The binder covers a patch of β-strands and adjoining loops on a cupin type-1 domain-containing protein from Verticillium. The strands present leucine and valine side chains among polar ones, and both acidic and basic residues lie within the site.

Target sequence: MEPAPTPPPSADAQHYPKHFPNMLKSYRPSDHDAFRRVLWTGLHSQLTTITVPEGGNMVEDIQSADQTITITTGSALAQVGSRNSPRQQALRAGDMLTVPAGAPCELVNTGPMPLGVLLVTSW

The binder is an antibody Fv, and its starting sequence is: VH: QVQLVQSGAEVKKPGASVKVSCKASGYTFTKYYIEWVRQAPRQGLEWMGEITPKDGSTRLNQKFKDRVTMTRDTSTSTVYMELSSLRSEDTAVYYCARSSLIERLAYWGQGTLVTVSS VL: DIVMTQTPLSLSVTPGQPASISCRSSQSLVNSDGFTSLYWYLHKPGQPPQLLIYEVSNRFSGVPDRFSGSGSGTDFTLKISRVEAEDVGVYYCMQGWETPDTFGGGTKVEIK

Structure prediction before any mutation:
């Protein structure tokens, strides 16, 4: 018997609602999780889960779209903005960080366990 | 397996130029900075500058600003550092290193010895 | 330019004993958000430098837990709880807050 599946995104999926109950509580990354998995793609947004292994990092390209980052498990050090205007924030499970379009962003896993991240990209 | 492989050692005369390459592999080239650091014999480490491979912009140590040029070729995942008007005090091992916003100079190339002698 | 001053210039350490290296900056490295761009590197003989500690106290991936960093403002310390033979080399602190980035003069660690 398989655990509840995470369906892959598709072009058709962007036209239908998809329910992900208790994502902050139920998403627990492991060493076997994909580093990045797209859960849903709509016309104007995309929901992605990201697993950052112990000692790892997550570097987001500078985007023309806004991003919202939610920590589901673990802890991170985040930096938003170039070296000219840097903003740093320690994050733990339940915390959320917004990244405006045009800003570089990095999260480093500062904890002993895989870091779980939910990412919403909006355009 | 982040890897930075630099071009080989160079011997130059004063007044010449040298161009050192740094080929990156094992990661998304445009997501990270490449910085250059040198070490002259019996001396410490000296920061020269950085390049942002995505757009080619640079941040340079003003000590070298008029003599150093940093460029990249995204199609080959390679950065270049060119130092002109060489002097004997430019004799050093030149390193490239990959940086993120937080993890500065985290992965280093093997180094390139540049010797400037008359 | 921010001047980074390391002490001592060299250390001879009996294997298994602790070591402590000090780094002082000519001005505070703390911004209004409270973060500090202070790094530690080890330059082993015959190898390129390697990152040990980022942002004062965070160990880089793969760095043993016998290495720890601490400090604030202008005063920073790298500690090695039990020095091993592979820890021999020159240790550098670096500030990354103000251009140009600057390194300390280095601390050579040897085994006696």

Binder residues carry the prefix HC (heavy chain) or LC (light chain), and residues without a prefix belong to the target. Numbering runs sequentially along each chain and follows no antibody scheme. All structures and binding effects here come from computation rather than experiment.

## Mutant 1: HC S100Y

HC S100Y scores below the starting design. The serine, in CDR-H3, hydrogen-bonds to E106 on a target strand. Tyrosine keeps a hydroxyl but carries it much farther out on a bulky ring, probably too far to make the same bond. The mutant cannot be placed reliably on the target, so this remains an inference.

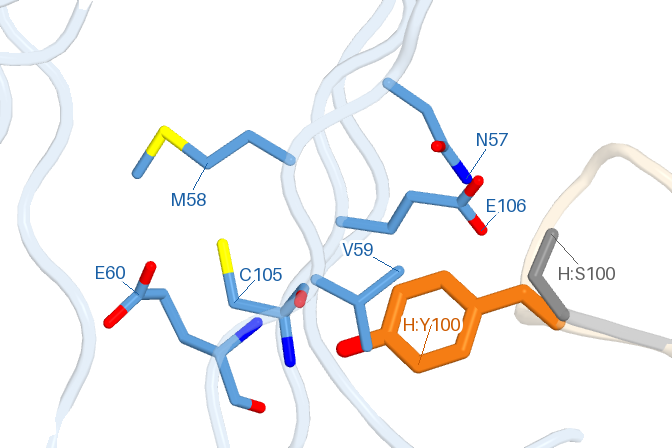
HC S100Y laid onto the earlier pose, with the old side chain in gray, the new one in orange and target residues, including N57, V59 and E106, in blue. Throughout, dashed lines are the polar contacts of just the one model drawn; a bond that most other predictions lack is treated as absent in the text.

## Mutant 2: HC K31Y

The replacement HC K31Y is predicted to destabilize the complex greatly. This CDR-H1 lysine donates a hydrogen bond to the backbone of V59 and rests against D61. No dependable model shows where the tyrosine goes, but a rigid, neutral ring seems a poor substitute for a flexible amine beside an acidic residue.

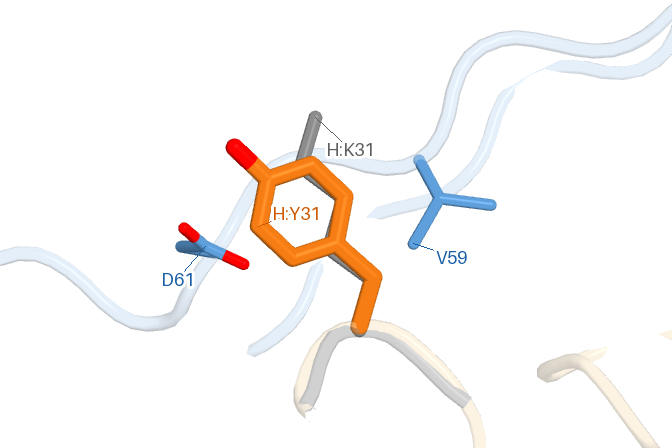
HC K31Y superimposed on the earlier pose, beside target V59 and D61.

## Mutant 3: HC T52A, HC R104P, LC G96T, LC W97F

Together, HC T52A, HC R104P, LC G96T and LC W97F score far below the starting design. Of the original residues, only HC R104 touches the target consistently, lying against R83 despite their shared positive charge. Proline could distort CDR-H3, and threonine in place of glycine could crowd CDR-L3. The mutant's binding geometry is uncertain, however, and no replacement can be singled out.

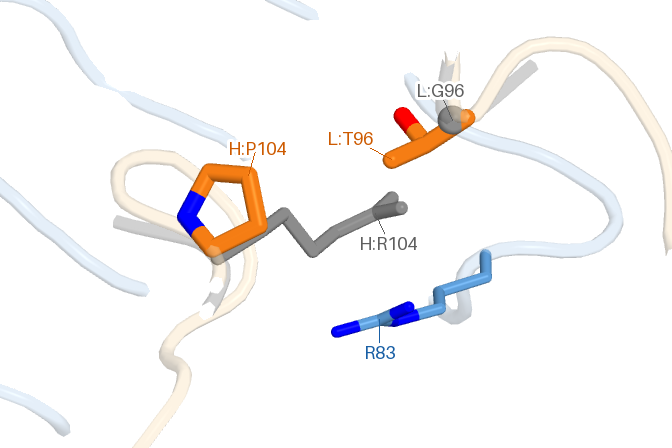
HC R104P and LC G96T, shown with target R83.

## Mutant 4: HC E50K

HC E50K is expected to hurt badly. The CDR-H2 glutamate forms a salt bridge with R83, as does HC E35. Although the mutant has no trustworthy pose, reversing the charge presumably turns attraction into repulsion, in a region where HC R59 and HC R104 already bring positive charge close to R83.

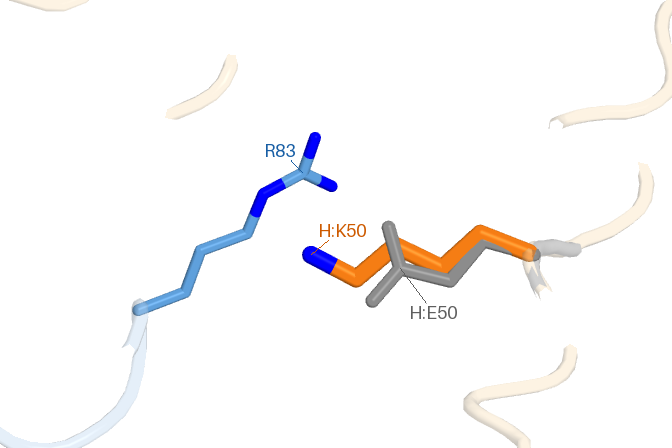
HC E50K overlaid on the earlier pose, next to target R83.

## Mutant 5: HC Y32T

With HC Y32T, the design scores below the start. The CDR-H1 tyrosine lies against V59, a nonpolar strand residue. Threonine is probably too short to cover that valine as the ring does, though its own contacts cannot be assigned with confidence.

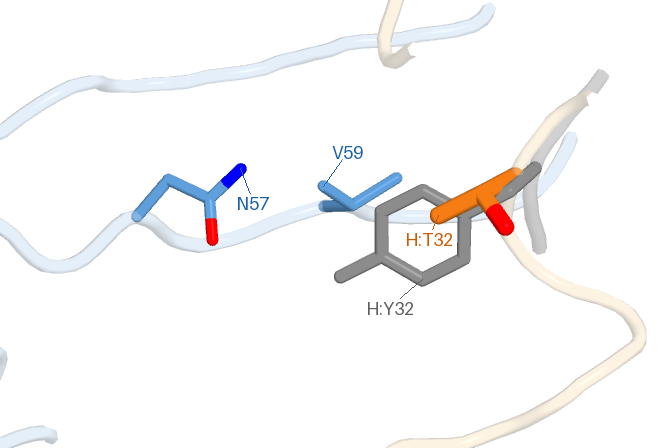
HC Y32T, shown with target N57 and V59.

## Mutant 6: HC E35D, HC R59Q, HC I102H, HC R104Q

Combining HC E35D, HC R59Q, HC I102H and HC R104Q is predicted to destabilize the complex severely. The glutamines remove positive charges near R83, but the shorter aspartate may not reach far enough to keep the salt bridge to it. Histidine also puts a polar ring where HC I102 fits against L77, A78, Q79, E106 and V108. Either cost might outweigh the charge relief, and there is no reliable structure to help decide.

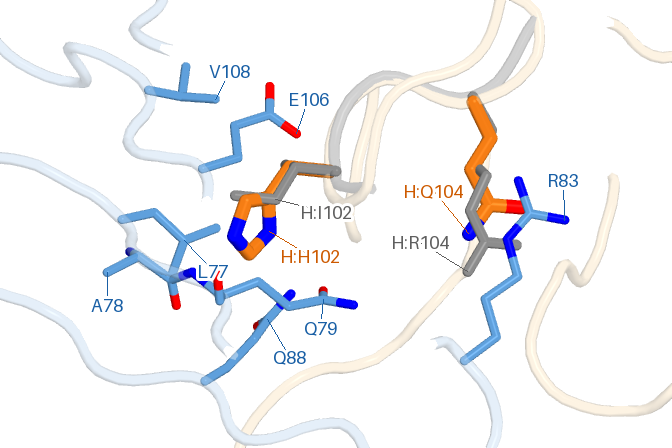
HC I102H and HC R104Q laid onto the earlier pose, with target residues including L77, R83, E106 and V108.

## Mutant 7: HC S100D

HC S100D scores far below the starting design. Aspartate would put a negative charge where the serine hydrogen-bonds to the acidic E106. The mutant's placement is unresolved, but repulsion is a plausible reason why this small side chain fares even more poorly than tyrosine.

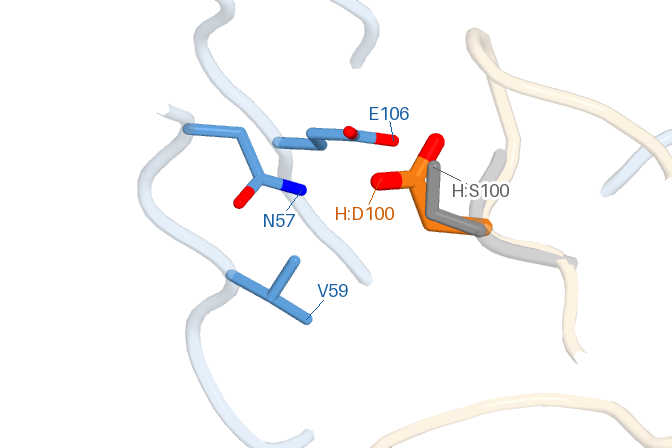
HC S100D superimposed on the earlier pose, near target N57, V59 and E106.

## Mutant 8: HC K31V

HC K31V is expected to hurt considerably, and the start remains the best design so far. The valine side chain can neither hydrogen-bond to the V59 backbone nor complement the charge of D61. Its pose is uncertain, but the losses with both valine and tyrosine suggest that lysine's reach and amine matter here.

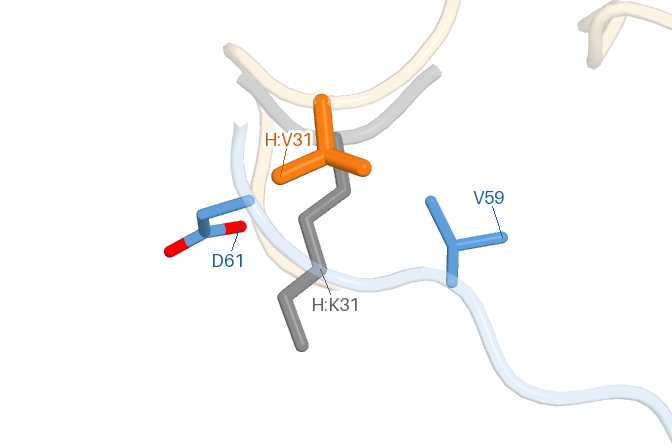
HC K31V, shown with target V59 and D61.

## Mutant 9: HC E103L

HC E103L is predicted to stabilize the complex greatly, and it is carried forward. The CDR-H3 glutamate sits against V108 with its charge close to that of E106. Leucine keeps the V108 contact and adds N57, probably relieving repulsion while giving the valine a nonpolar partner. Elsewhere, HC K54 gains a salt bridge with D61 as HC K31 stops resting on that residue.

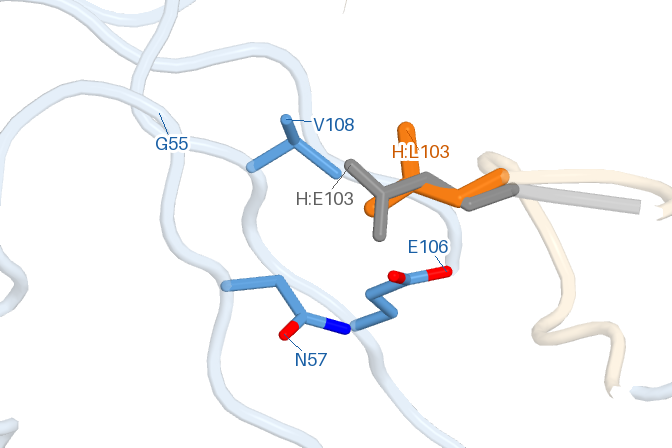
HC E103L among target G55, N57, E106 and V108.

## Mutant 10: LC N58Y

Adding LC N58Y gives a mutant that scores above the best design so far, so the replacement is kept. The CDR-L2 asparagine only grazes T110, whereas tyrosine lies against both T110 and L77. The larger ring appears to extend the cover over the target's nonpolar surface. LC N31 also picks up a hydrogen bond to Q88.

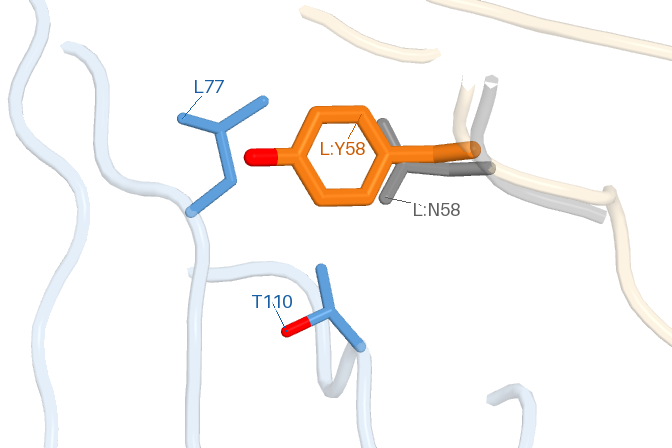
LC N58Y beside target L77 and T110.

## Mutant 11: HC R104L, LC S32K, LC T36N, LC T99D

As a group, HC R104L, LC S32K, LC T36N and LC T99D are expected to help, and all four join the best design so far. HC L104 lies against R83 without the like charge that arginine brings. The others do little directly: LC K32 brushes R87, LC N36 loses the threonine's marginal contact with Q88, and LC D99 has no steady partner on the target.

Around them, the LC G96 backbone gains a hydrogen bond to R83 and LC D33 settles against Q88, while HC Y33 loses contact with R83. Reduced repulsion at R83 is a reasonable explanation, but no mutant tests HC R104L alone.

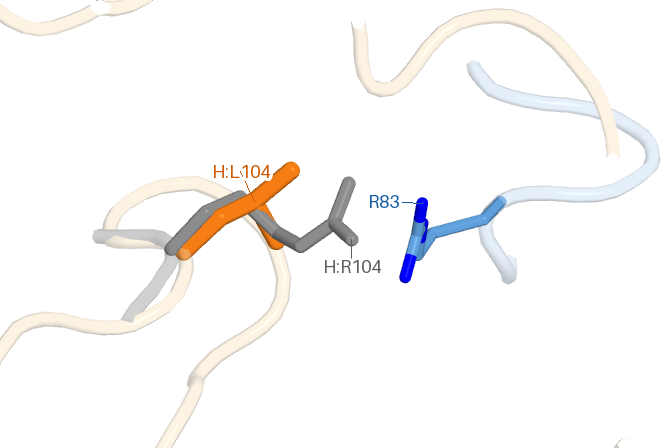
HC R104L next to target R83.

## Mutant 12: LC V56A

LC V56A scores about level with the best design so far and is not adopted. Neither valine nor alanine at this CDR-L2 position makes a lasting target contact. Elsewhere, LC D99 forms a salt bridge with R83, HC R59 leans on R83, and HC K31 nears the like-charged R36, with no evident net effect.

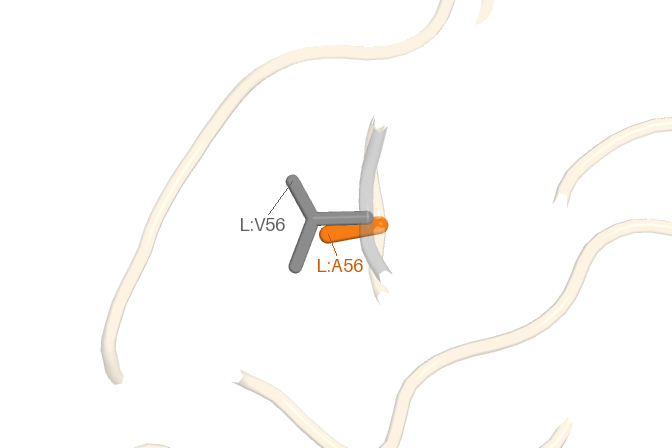
LC V56A, with no target residue near enough to be drawn.

## Mutant 13: HC L101H, HC I102V, HC L103R, LC G96W

The set HC L101H, HC I102V, HC L103R and LC G96W is predicted to destabilize the complex sharply relative to mutant 11. The backbone hydrogen bonds from CDR-H3 to E106 survive, but HC H101 lacks the leucine's packing against Q79, P104, C105 and E106, and HC V102 no longer reaches A78 or Q79. HC R103 leaves N57 and V108 for the like-charged R83, where LC W96 makes a packing contact in place of the glycine's hydrogen bond.

The binder shifts, and the salt bridge from HC K54 to D61 is lost. New polar contacts apparently cannot make up for the nonpolar fit, though the individual effects cannot be separated.

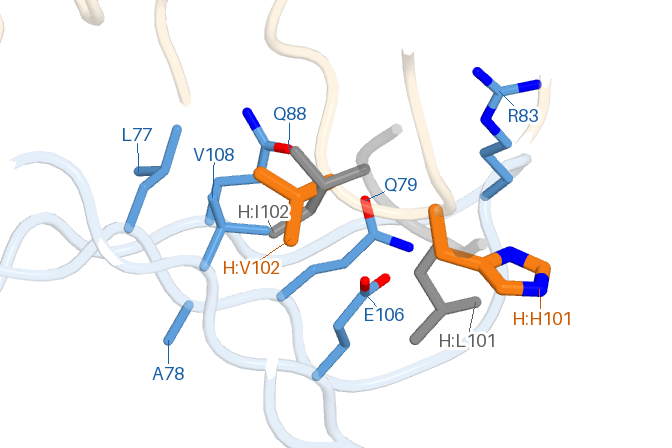
HC I102V and HC L101H, with target residues including L77, Q79, E106 and V108.

## Mutant 14: HC Y32P, HC R59S, HC I102V, HC L103K

A mutant carrying HC Y32P, HC R59S, HC I102V and HC L103K scores far below the best design so far. Proline gives up the tyrosine's contacts with N57 and V59, and HC K103 moves from N57 and V108 toward R83 as the binder changes position. HC V102 retains the isoleucine's partners, and HC S59 removes a like charge near R83. The contacts therefore point toward the proline and lysine, without isolating either.

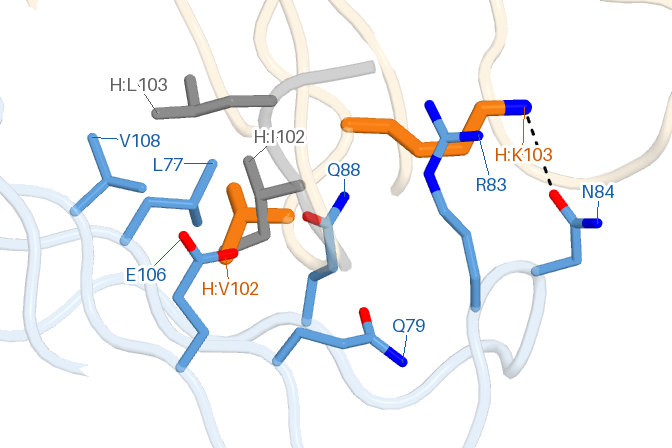
HC I102V and HC L103K, with target residues including L77, R83, Q88 and V108.

## Mutant 15: HC L103N

On its own, HC L103N is expected to hurt greatly compared with mutant 11. Asparagine loses the leucine's contacts with N57 and V108 and only skims R83. HC L104 moves onto V108, but HC I102 loses A78 and LC G96 loses its bond to R83. Since asparagine is neutral and similar in size to leucine, this position seems to need a nonpolar side chain, beyond simply avoiding a negative charge.

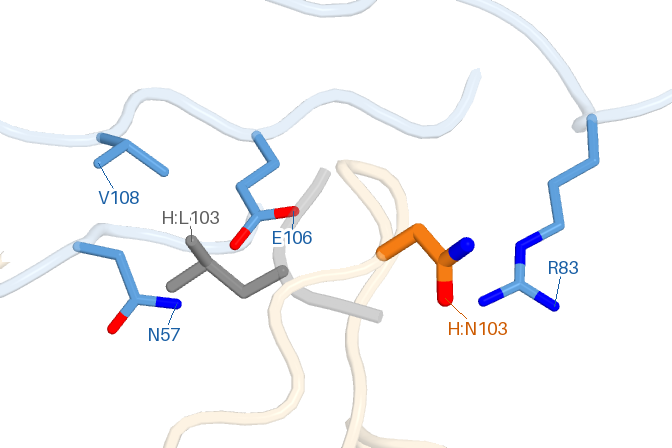
HC L103N, shown with target N57, R83, E106 and V108.

## Mutant 16: HC E35D, HC S100R, HC L101A, LC F35S

HC E35D, HC S100R, HC L101A and LC F35S together score far below the best design so far. HC R100 gains a salt bridge with E106, but HC D35 loses the one with R83. HC A101 keeps only its backbone bond to E106, and LC S35 touches Q88 without the phenylalanine's reach to L77 and Q89. The binder also shifts, and LC D33 loses its salt bridge with R87. The new charge pair seems unable to offset these combined losses.

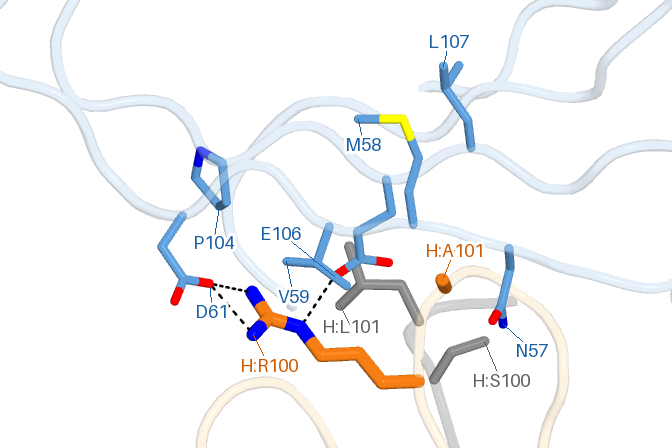
HC L101A and HC S100R, with the old binder laid onto the new pose near target residues including V59, P104 and E106.

## The overall best design and what the target favors

Mutant 11 is the best design overall, scoring far above the start with a confidently modelled interface. It carries HC E103L, HC R104L, LC S32K, LC T36N, LC N58Y and LC T99D.

Final sequence: VH: QVQLVQSGAEVKKPGASVKVSCKASGYTFTKYYIEWVRQAPRQGLEWMGEITPKDGSTRLNQKFKDRVTMTRDTSTSTVYMELSSLRSEDTAVYYCARSSLILLLAYWGQGTLVTVSS VL: DIVMTQTPLSLSVTPGQPASISCRSSQSLVNKDGFNSLYWYLHKPGQPPQLLIYEVSYRFSGVPDRFSGSGSGTDFTLKISRVEAEDVGVYYCMQGWEDPDTFGGGTKVEIK

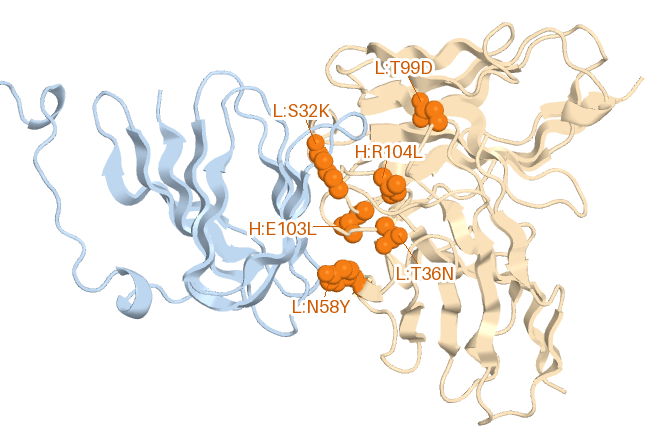
The whole final complex, with the target in pale blue, the binder in pale orange and side chains that differ from the start as orange spheres.

The predictions favor a nonpolar CDR-H3 lying across the target's strands. HC L101 and HC I102 cover the surface around L77, Q79, P104 and V108 while their backbones bond to E106, although their side chains are varied only in combinations. The clearest single preference is for leucine at HC 103, against N57 and V108. Aromatic rings flank this core: tyrosine is favored at HC 32 on V59 and at LC 58 on L77 and T110, and LC F35 also covers L77.

Around the core, the models favor matched polar partners: a small hydroxyl at HC 100 for E106, lysine at HC 31 for the V59 backbone, and glutamate at HC 50 for R83. Glutamate at HC 35 and leucine at HC 104 also appear to suit R83, on evidence from grouped replacements. Salt bridges from HC K54 to D61, LC D33 to R87 and LC D101 to R83 are modelled but not tested directly. The predictions argue against acidic side chains beside E106, added positive charge near R83, a bulky ring at HC 100, and polar or charged residues in place of the CDR-H3 leucine that covers V108.